Researcher: The site on large ribosomal subunit protein uL1 from Haemaphysalis longicornis is crowded with lysines and arginines, with a few hydrophobic side chains among them. How does a small binder balance charge against packing on such a surface? We have a 69-residue minibinder to work with.

The target sequence is: MNPHVTTEKLHNCIDQVLQQAAKRRRKFLETVQLIIALKRRRHRSRSGPSITVQLKHVPKPHFRVCVLGDKDHFREARANRLGCKDKADILELNKSTAKVSKLLRKFDAFLISPSLVDGLPNDLMTALKGRSKEPVVLTPEESMSAHIRKLKINVKLEANTAAPRVVTVGHVKMTREELTENITLVVDSLVSLLKNHWLDVRRIIIKSCMGPPQRLY

The starting binder is: MTDYELFSRAFDRFRPRYYEDHPFDEDEDGEEYYSEEEFLEAFFDFVFRNSKNRRLRRYAREEYRLFRQ

Predicted starting complex, target first:
């Protein structure tokens, strides 16, 4: 770790997060969130430098993918025990707002065959985007498994958001060491992306989704 | 009572209701769990529909924005 955040401080924060989560929950497996607030800049743009970081440990437990697939992708998804919906399924479920909502809550991410992109109902695309679950288009350059791996471990970091950035870095069944590795990677990567590095960082908080915040910085 | 304590108590009161009304999901190893997203959506919906407490509703709204990010 660096002089602004010691390894001891990080370990203590993680220990508190995990200890507090263990007291409350039985079957509810909380994610661990890293919340990073940046200092306000006078001319902050909504666009700016960004990077995608590959975490060392999958941060979300029970990650569920649904494939919106043509015949071949649908068959492949079923063979891999993934969620799958073909064009007929999509059109039928889109008739019900309740079914669309349930679909969005059941799956963490969506993949889509290129052939289905143009036929996706606008209502469904709007709902998906509203949940930050816009389907990723399957390409011939990468296998379905490779696409899924990217969905699980890739985190996009942006240097110029006005609101605090929330990054899922793990869950409460992960070890302190696993969480340390993911958090260190995210913090170091984000700080290096910022124009003034640590001077641009106002606050860093670690918490489980429903737990009390632990101040790292 | 802090805003977090108010929020946490609402969550603790909500959890038994959810457990009664919803079966567990199972992971690949057969361990029972609840989906975080489904659980939290139900909780926030419960707060927004049922709570008259302005502090709780305000705190929950901010937590919901973070959750939806």
């Amino acid at each position: 770790m660096n002089p602004h955040v010691t390894t001891e401080k990080l370990h203590n924060c993680i220990d508190q997060v995990l200890q507090q989560a263990a007291k409350r929950r039985r079957k509810f497996l909380e994610t661990v969130q890293l919340i990073i607030a940046l200092k306000r800049r006078r001319h902050r743009s909504r666009s700016g430098p960004s990077i995608t970081v590959q975490l060392k440990h999958v941060p979300k437990p029970h990650f569920r993918v649904c494939v919106l697939g043509d015949k071949d992708h649908f068959r492949e998804a079923r063979a891999n025990r993934l969620g799958c919906k073909d064009k007929a399924d999509i059109l039928e479920l889109n008739k019900s707002t309740a079914k669309v909502s349930k679909l969005l809550r059941k799956f963490d991410a969506f993949l889509i065959s290129p052939s289905l992109v143009d036929g996706l109902p606008n209502d469904l695309m709007t709902a998906l985007k509203g949940r930050s679950k816009e389907p990723v288009v399957l390409t011939p350059e990468e296998s379905m498994s490779a696409h899924i791996r990217k969905l699980k471990i890739n985190v996009k970091l942006e240097a110029n958001t006005a609101a605090p950035r929330v990054v899922t870095v793990g869950h409460v069944k992960m070890t302190r060491e696993e969480l340390t590795e993911n958090i260190t990677l995210v913090v170091d990567s984000l700080v290096s992306l910022l124009k003034n590095h640590w001077l641009d960082v106002r606050r860093i908080i670690i918490k489980s989704c429903m737990g009390p915040p632990q101040r790292l910085y | 009572m802090t805003d977090y304590e108010l929020f946490s108590r609402a969550f603790d009161r909500f959890r038994p209701r959810y457990y009664e009304d919803h079966p567990f999901d199972e992971d690949e190893d057969g361990e029972e769990y609840y989906s975080e997203e489904e659980f939290l959506e139900a909780f926030f919906d419960f707060v927004f529909r049922n709570s008259k407490n302005r502090r709780l509703r305000r705190y929950a709204r901010e937590e919901y924005r973070l959750f939806r990010q």

Modeller: Every structure and binding outcome here comes from computed models of the interface, and none is measured. Each step makes replacements in the parent, the best binder so far, and is compared with it.

Researcher: Begin with Glu38→Asp. This glutamate, in the binder's second helix, lies against target Arg105.

Modeller: That is a predicted loss. Asp38 only grazes target Arg64 and Arg105, while binder Phe24 loses target Lys27 and binder Tyr33 loses its hydrogen bond to Arg64. The shorter side chain may lack the reach in this setting. Glu38 stays.

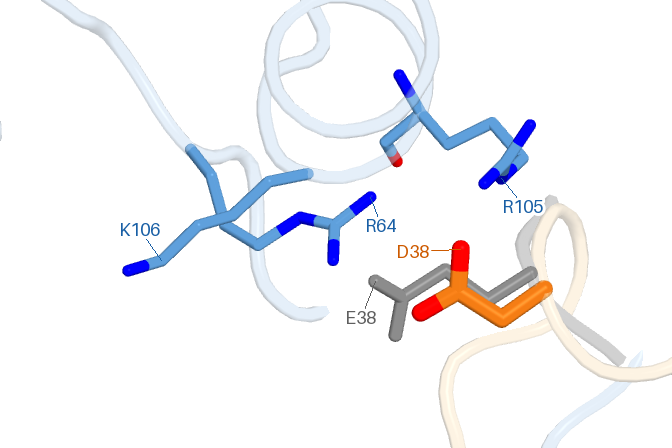
Glu38→Asp near target Arg64, Arg105 and Lys106, with the old side chain gray, the new one orange and target residues blue. Only one of the repeated predictions is pictured each time, with dashes for its possible hydrogen bonds; only those that persist from model to model count as bonds in the text.

Researcher: What about Ser35→Asp? The serine sits in the loop before that helix and just brushes target Arg105.

Modeller: The replacement is predicted to weaken binding, so it is dropped. Asp35 forms a salt bridge with target Arg64, but binder Glu37 loses its bridge to target Lys133, and binder Glu41 lets go of target Arg105 and Arg131. The new ion pair apparently costs more than it brings.

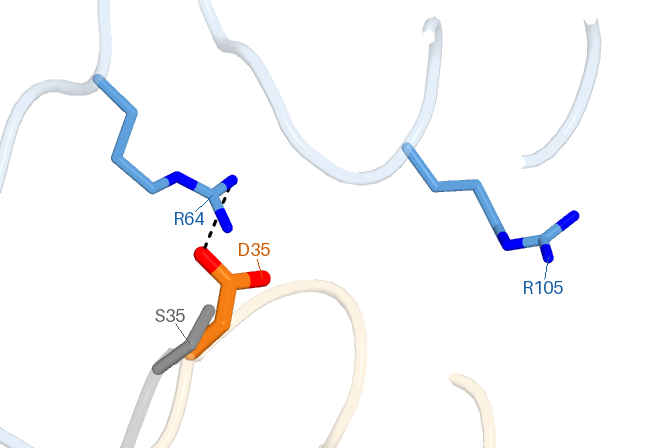
Ser35→Asp with target Arg64 and Arg105.

Researcher: Take Asp12→Gly/Glu36→Ala. Asp12, in the first helix, hardly meets target Arg24. Glu36, in the second, packs against target Phe28, Thr31 and Cys209 and hydrogen-bonds to both the side chain and backbone of Thr31.

Modeller: A large predicted loss, with no reliable bound arrangement. Alanine cannot make those side-chain hydrogen bonds, and glycine tends to destabilize a helix. Either could be responsible, and the parent keeps both original residues.

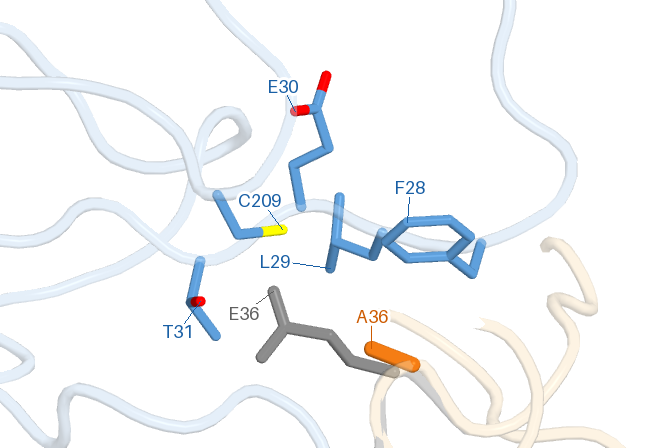
Glu36→Ala with target Phe28, Leu29, Glu30, Thr31 and Cys209.

Researcher: Now Tyr4→Trp/Glu36→Leu/Glu63→Trp/Gln69→Tyr. Tyr4, in the first helix, bonds to the backbone of target Met210 and rests on Gly211 and Pro212. Glu36 holds target Thr31, and Glu63, in the third helix, pairs with target Lys207. The terminal Gln69 bonds to the backbone of target Pro164 and Val166.

Modeller: This is expected to be a far weaker binder, and it is discarded. Its placement on the target is too uncertain to read contacts from. Trading several polar partners for bulky, greasier side chains is a plausible cause, but no single replacement can be blamed.

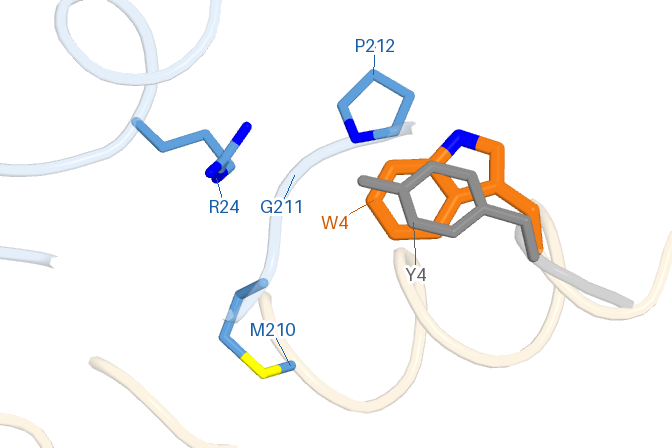
Tyr4→Trp, with the variant laid onto the parent's pose, beside target Arg24, Met210, Gly211 and Pro212.

Researcher: And Tyr4→Trp/Asp29→Tyr? Tyr4 has the contacts just described, and Asp29 is a loop residue with no lasting target contact.

Modeller: The pair gives a predicted gain and makes the new parent. Trp4 keeps the backbone bond to target Met210 and the packing on Gly211 and Pro212, and also reaches Arg24. Tyr29 finds no steady partner, and binder Phe24, Asp27 and Phe43 lose packing contacts. The broader indole ring is the likelier contributor, though the two replacements are not separated.

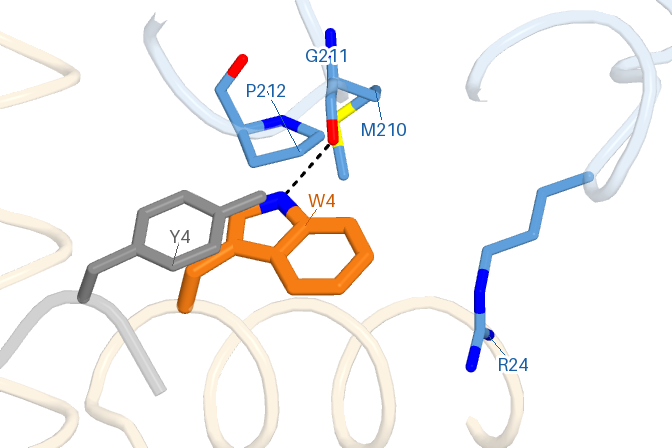
Tyr4→Trp with target Arg24, Met210, Gly211 and Pro212.

Researcher: How does Glu38→Asp fare in this parent, where the glutamate only skims target Lys106?

Modeller: Predicted binding is about unchanged, and Glu38 remains. Asp38 now forms a salt bridge with target Arg64, which may make up for its shorter reach. The same replacement can play out differently as its surroundings shift.

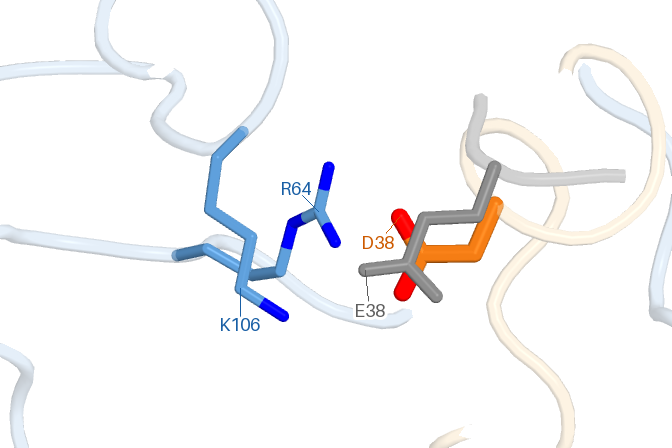
Glu38→Asp with target Arg64 and Lys106.

Researcher: Consider Arg68→Lys, near the end of the third helix. The arginine sits close to the like charge of target Arg131.

Modeller: It is predicted to weaken binding sharply and is not kept. Lys68 faces the same positive neighbour, and binder Asp27 regains contact with target His62. These contacts do not explain so large a drop.

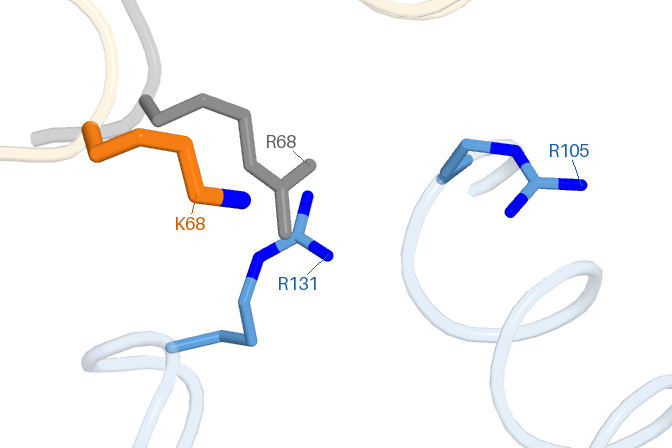
Arg68→Lys with target Arg105 and Arg131.

Researcher: Next is Asp12→Tyr. In the current parent, this aspartate forms salt bridges with target Arg24 and Arg26.

Modeller: The predicted loss is large, and no trustworthy pose emerges. A small acid suits those arginines, whereas tyrosine removes the charge and adds bulk. That reading also fits the earlier variant carrying Gly12. Asp12 stays.

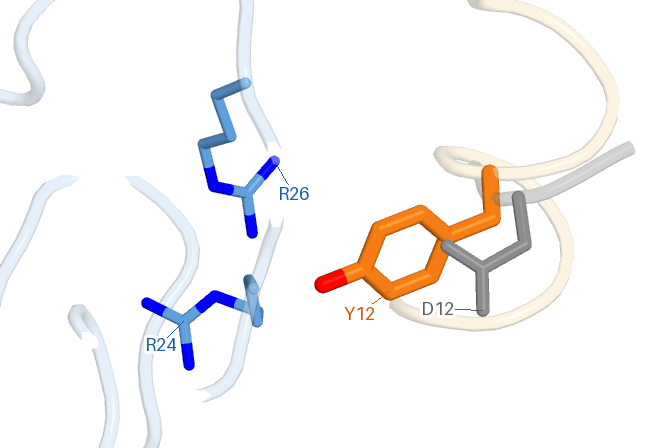
Asp12→Tyr with target Arg24 and Arg26.

Researcher: What does Phe39→Val do? That ring, in the second helix, packs against target Phe28.

Modeller: The variant is expected to be a stronger binder and becomes the parent. Val39 still meets target Phe28, and binder Tyr34 recovers a backbone-to-backbone hydrogen bond with target Lys27, although binder Asp12 loses its bridge to target Arg26. Perhaps the smaller side chain lets the neighbouring binder loop settle against the target.

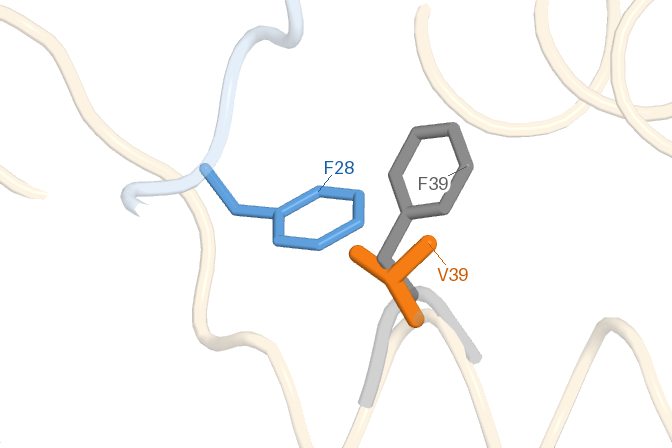
Phe39→Val with target Phe28.

Researcher: Then Glu32→Ala/Glu37→Asp/Phe43→Tyr/Gln69→Asp. Glu32, in the loop, grazes target Lys27, and Phe43, in the second helix, grazes target Met210. Glu37, in the same helix, packs on target Arg105 and bridges to Arg131 and Lys133, but lies near the acidic Asp108. Gln69 still bonds to the target backbone.

Modeller: Together they bring a predicted loss, so the parent stands. Ala32 has no steady contact, and Tyr43 remains marginal. Asp37 swaps its partners for target Lys60 while staying near Asp108, and Asp69 gives up the backbone bonds. Aspartate lacks glutamine's amide donor, which may matter, but its share is not isolated.

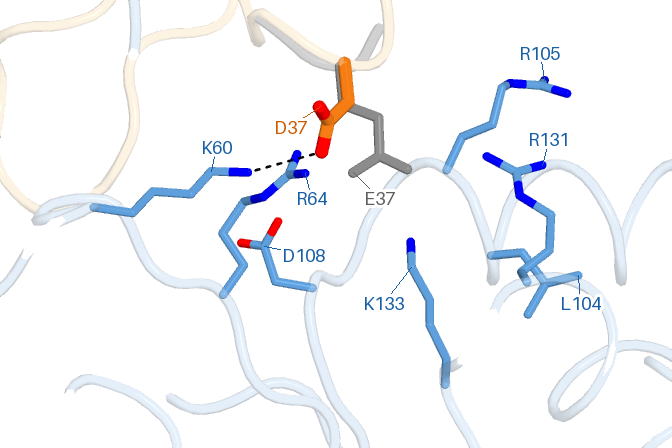
Glu37→Asp with target Lys60, Arg64, Leu104, Arg105, Asp108, Arg131 and Lys133.

Researcher: What of Phe7→Met/Tyr33→Met/Tyr34→Asn/Glu36→Asp? Phe7, in the first helix, rests on target Met210. In the loop, Tyr33 packs on target His62, and Tyr34 packs on and bonds to target Lys27. Glu36 is still seated at target Thr31.

Modeller: Binding is predicted to weaken greatly, and none is carried forward. Met7 keeps its contact, but Met33 and Asn34 barely reach the target. Asp36 retains target Phe28 and the Thr31 backbone bond, yet loses the Thr31 side chain and Cys209. The first helix gains contacts with target Arg26 and Lys27, apparently too little to offset the thinner packing around the loop.

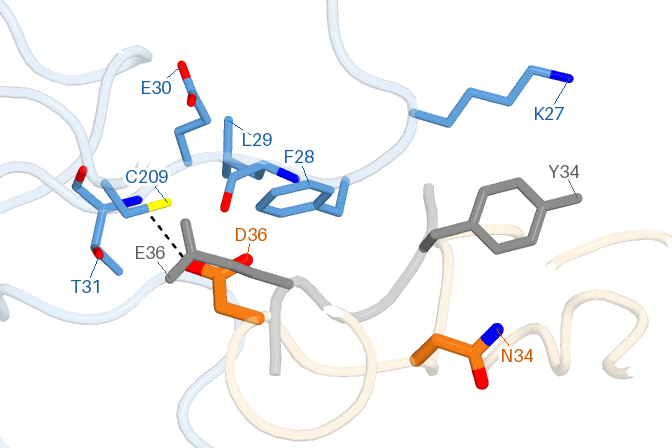
Glu36→Asp and Tyr34→Asn with target Lys27, Phe28, Leu29, Glu30, Thr31 and Cys209.

Researcher: Take Glu38→Gln/Val39→Met/Glu41→Arg/Leu66→Ala. Glu38 now pairs with target Arg64, and Val39 touches target Phe28. Glu41, further along that helix, packs on target Arg105 and bridges to Arg131. Leu66, in the third helix, covers target Ile35 and Val166.

Modeller: The result is a large predicted loss, leaving the parent as it is. Met39 still meets target Phe28, but Gln38 has no steady partner, Arg41 faces the like charge of target Arg105, and Ala66 scarcely reaches target Val166. Binder Glu37 also loses its salt bridges. Poorer charge matching and lost hydrophobic contact could both contribute.

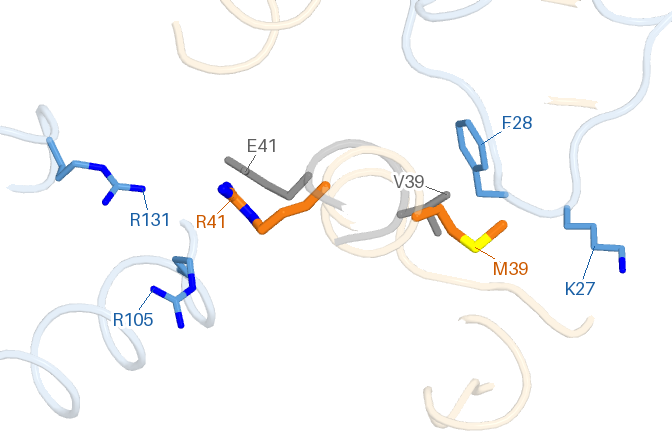
Glu41→Arg and Val39→Met with target Lys27, Phe28, Arg105 and Arg131.

Researcher: How about Arg15→Leu/Glu32→Gly/Glu37→Asn/Arg68→Ala? Arg15, in the first helix, is near target Arg26, and Arg68 lies against target Arg131. Glu32 grazes target Lys27, while Glu37 has its salt bridges and its acidic neighbour, target Asp108.

Modeller: This set is predicted to strengthen binding, and it becomes the parent. Leu15 packs on target Arg26, Asn37 hydrogen-bonds to target Asp108, and the backbone of Ala68 bonds to target Arg131. Gly32 makes no steady contact. Binder Asp12 recovers its bridge to Arg26, and binder Tyr33 and Gln69 reach target Phe28 and Arg165, respectively. Relief of like-charge repulsion probably outweighs the lost salt bridges, though the credit belongs to the set.

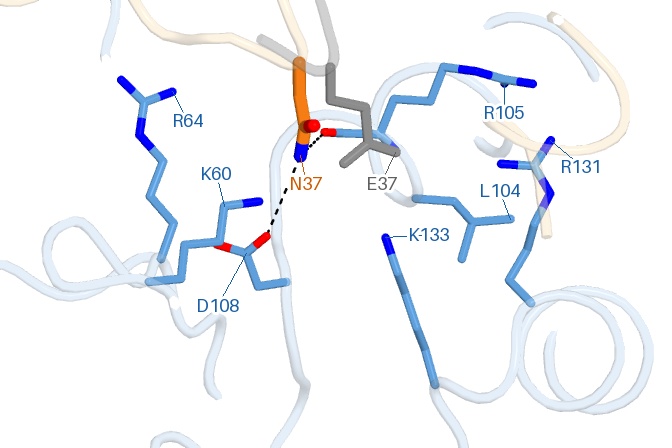
Glu37→Asn with target Lys60, Arg64, Leu104, Arg105, Asp108, Arg131 and Lys133.

Researcher: And Asp21→Thr, at a first-helix position with no lasting target contact?

Modeller: The prediction is essentially level, so Asp21 stays. Thr21 is also away from the target, which probably explains the indifference, although binder Leu66 loses target Ile35 and binder Gln69 loses target Arg165.

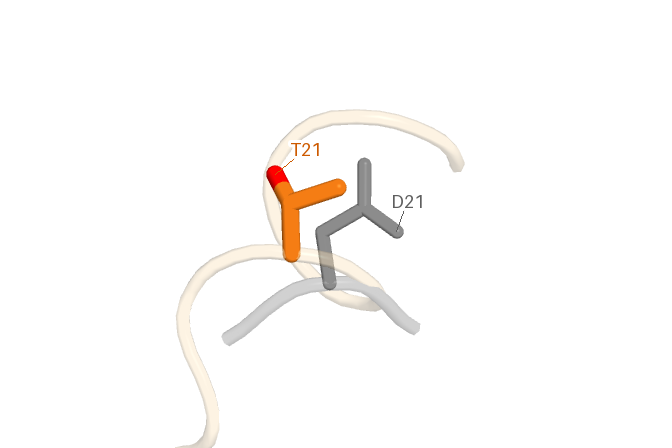
Asp21→Thr, with no target residue close enough to be drawn.

Researcher: What about Phe7→Tyr/Glu41→Tyr? Phe7 packs on target Met210, and Glu41 now only packs on target Arg105.

Modeller: No appreciable change in binding is predicted, and the parent is retained. Both tyrosines preserve that packing, and Tyr41 adds a hydrogen bond to target Arg131, while binder Gln69 loses target Arg165. It looks like an even trade.

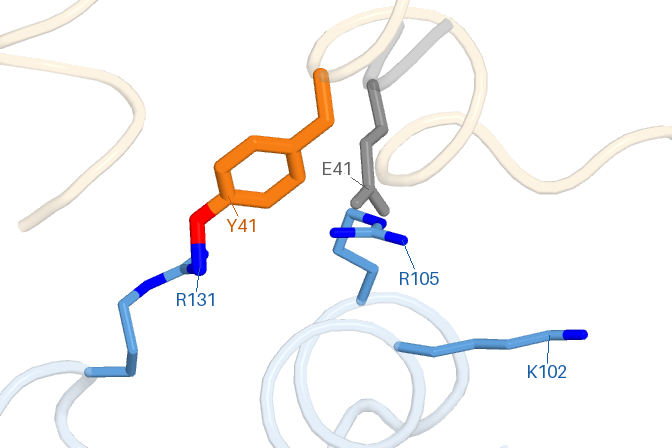
Glu41→Tyr with target Lys102, Arg105 and Arg131.

Researcher: Which design comes out best overall?

Modeller: The one carrying Tyr4→Trp/Arg15→Leu/Asp29→Tyr/Glu32→Gly/Glu37→Asn/Phe39→Val/Arg68→Ala. It is expected to be a much stronger binder than the start, and its interface is modelled with confidence.

Its sequence is: MTDWELFSRAFDRFLPRYYEDHPFDEDEYGEGYYSENEVLEAFFDFVFRNSKNRRLRRYAREEYRLFAQ

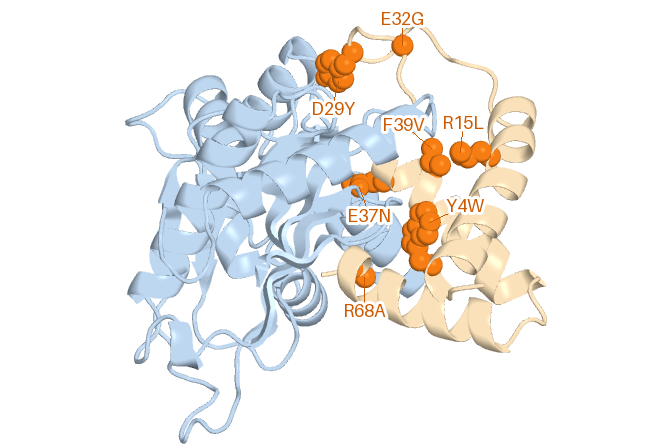
The whole final complex, with the target pale blue, the binder pale orange and side chains that differ from the start as orange spheres.

Researcher: So what does this target want from a binder?

Modeller: The predictions favor hydrophobic cover over target Phe28 and the stretch from Cys209 to Pro212, supplied by binder Trp4, Phe7, Phe11, Val39 and Leu40, with valine preferred to phenylalanine at 39. Binder Tyr33 and Tyr34 hold the target loop around Lys27, and binder Leu66 covers target Ile35 and Val166.

They also favor well-placed polar groups: binder Glu36 at target Thr31, binder Gln69 at the backbone of target Pro164 and Val166, and binder acids at 12, 38 and 63 facing target Arg26, Arg64 and Lys207. Every variant that alters Glu36 is a large predicted loss, though always alongside other replacements.

Neutral side chains appear preferable at binder positions 15, 37 and 68, where the originals face like charges. The predictions argue against bulk in place of Asp12, against positive residues beside the target's arginines, and against assuming that another salt bridge will help just because the surface is basic.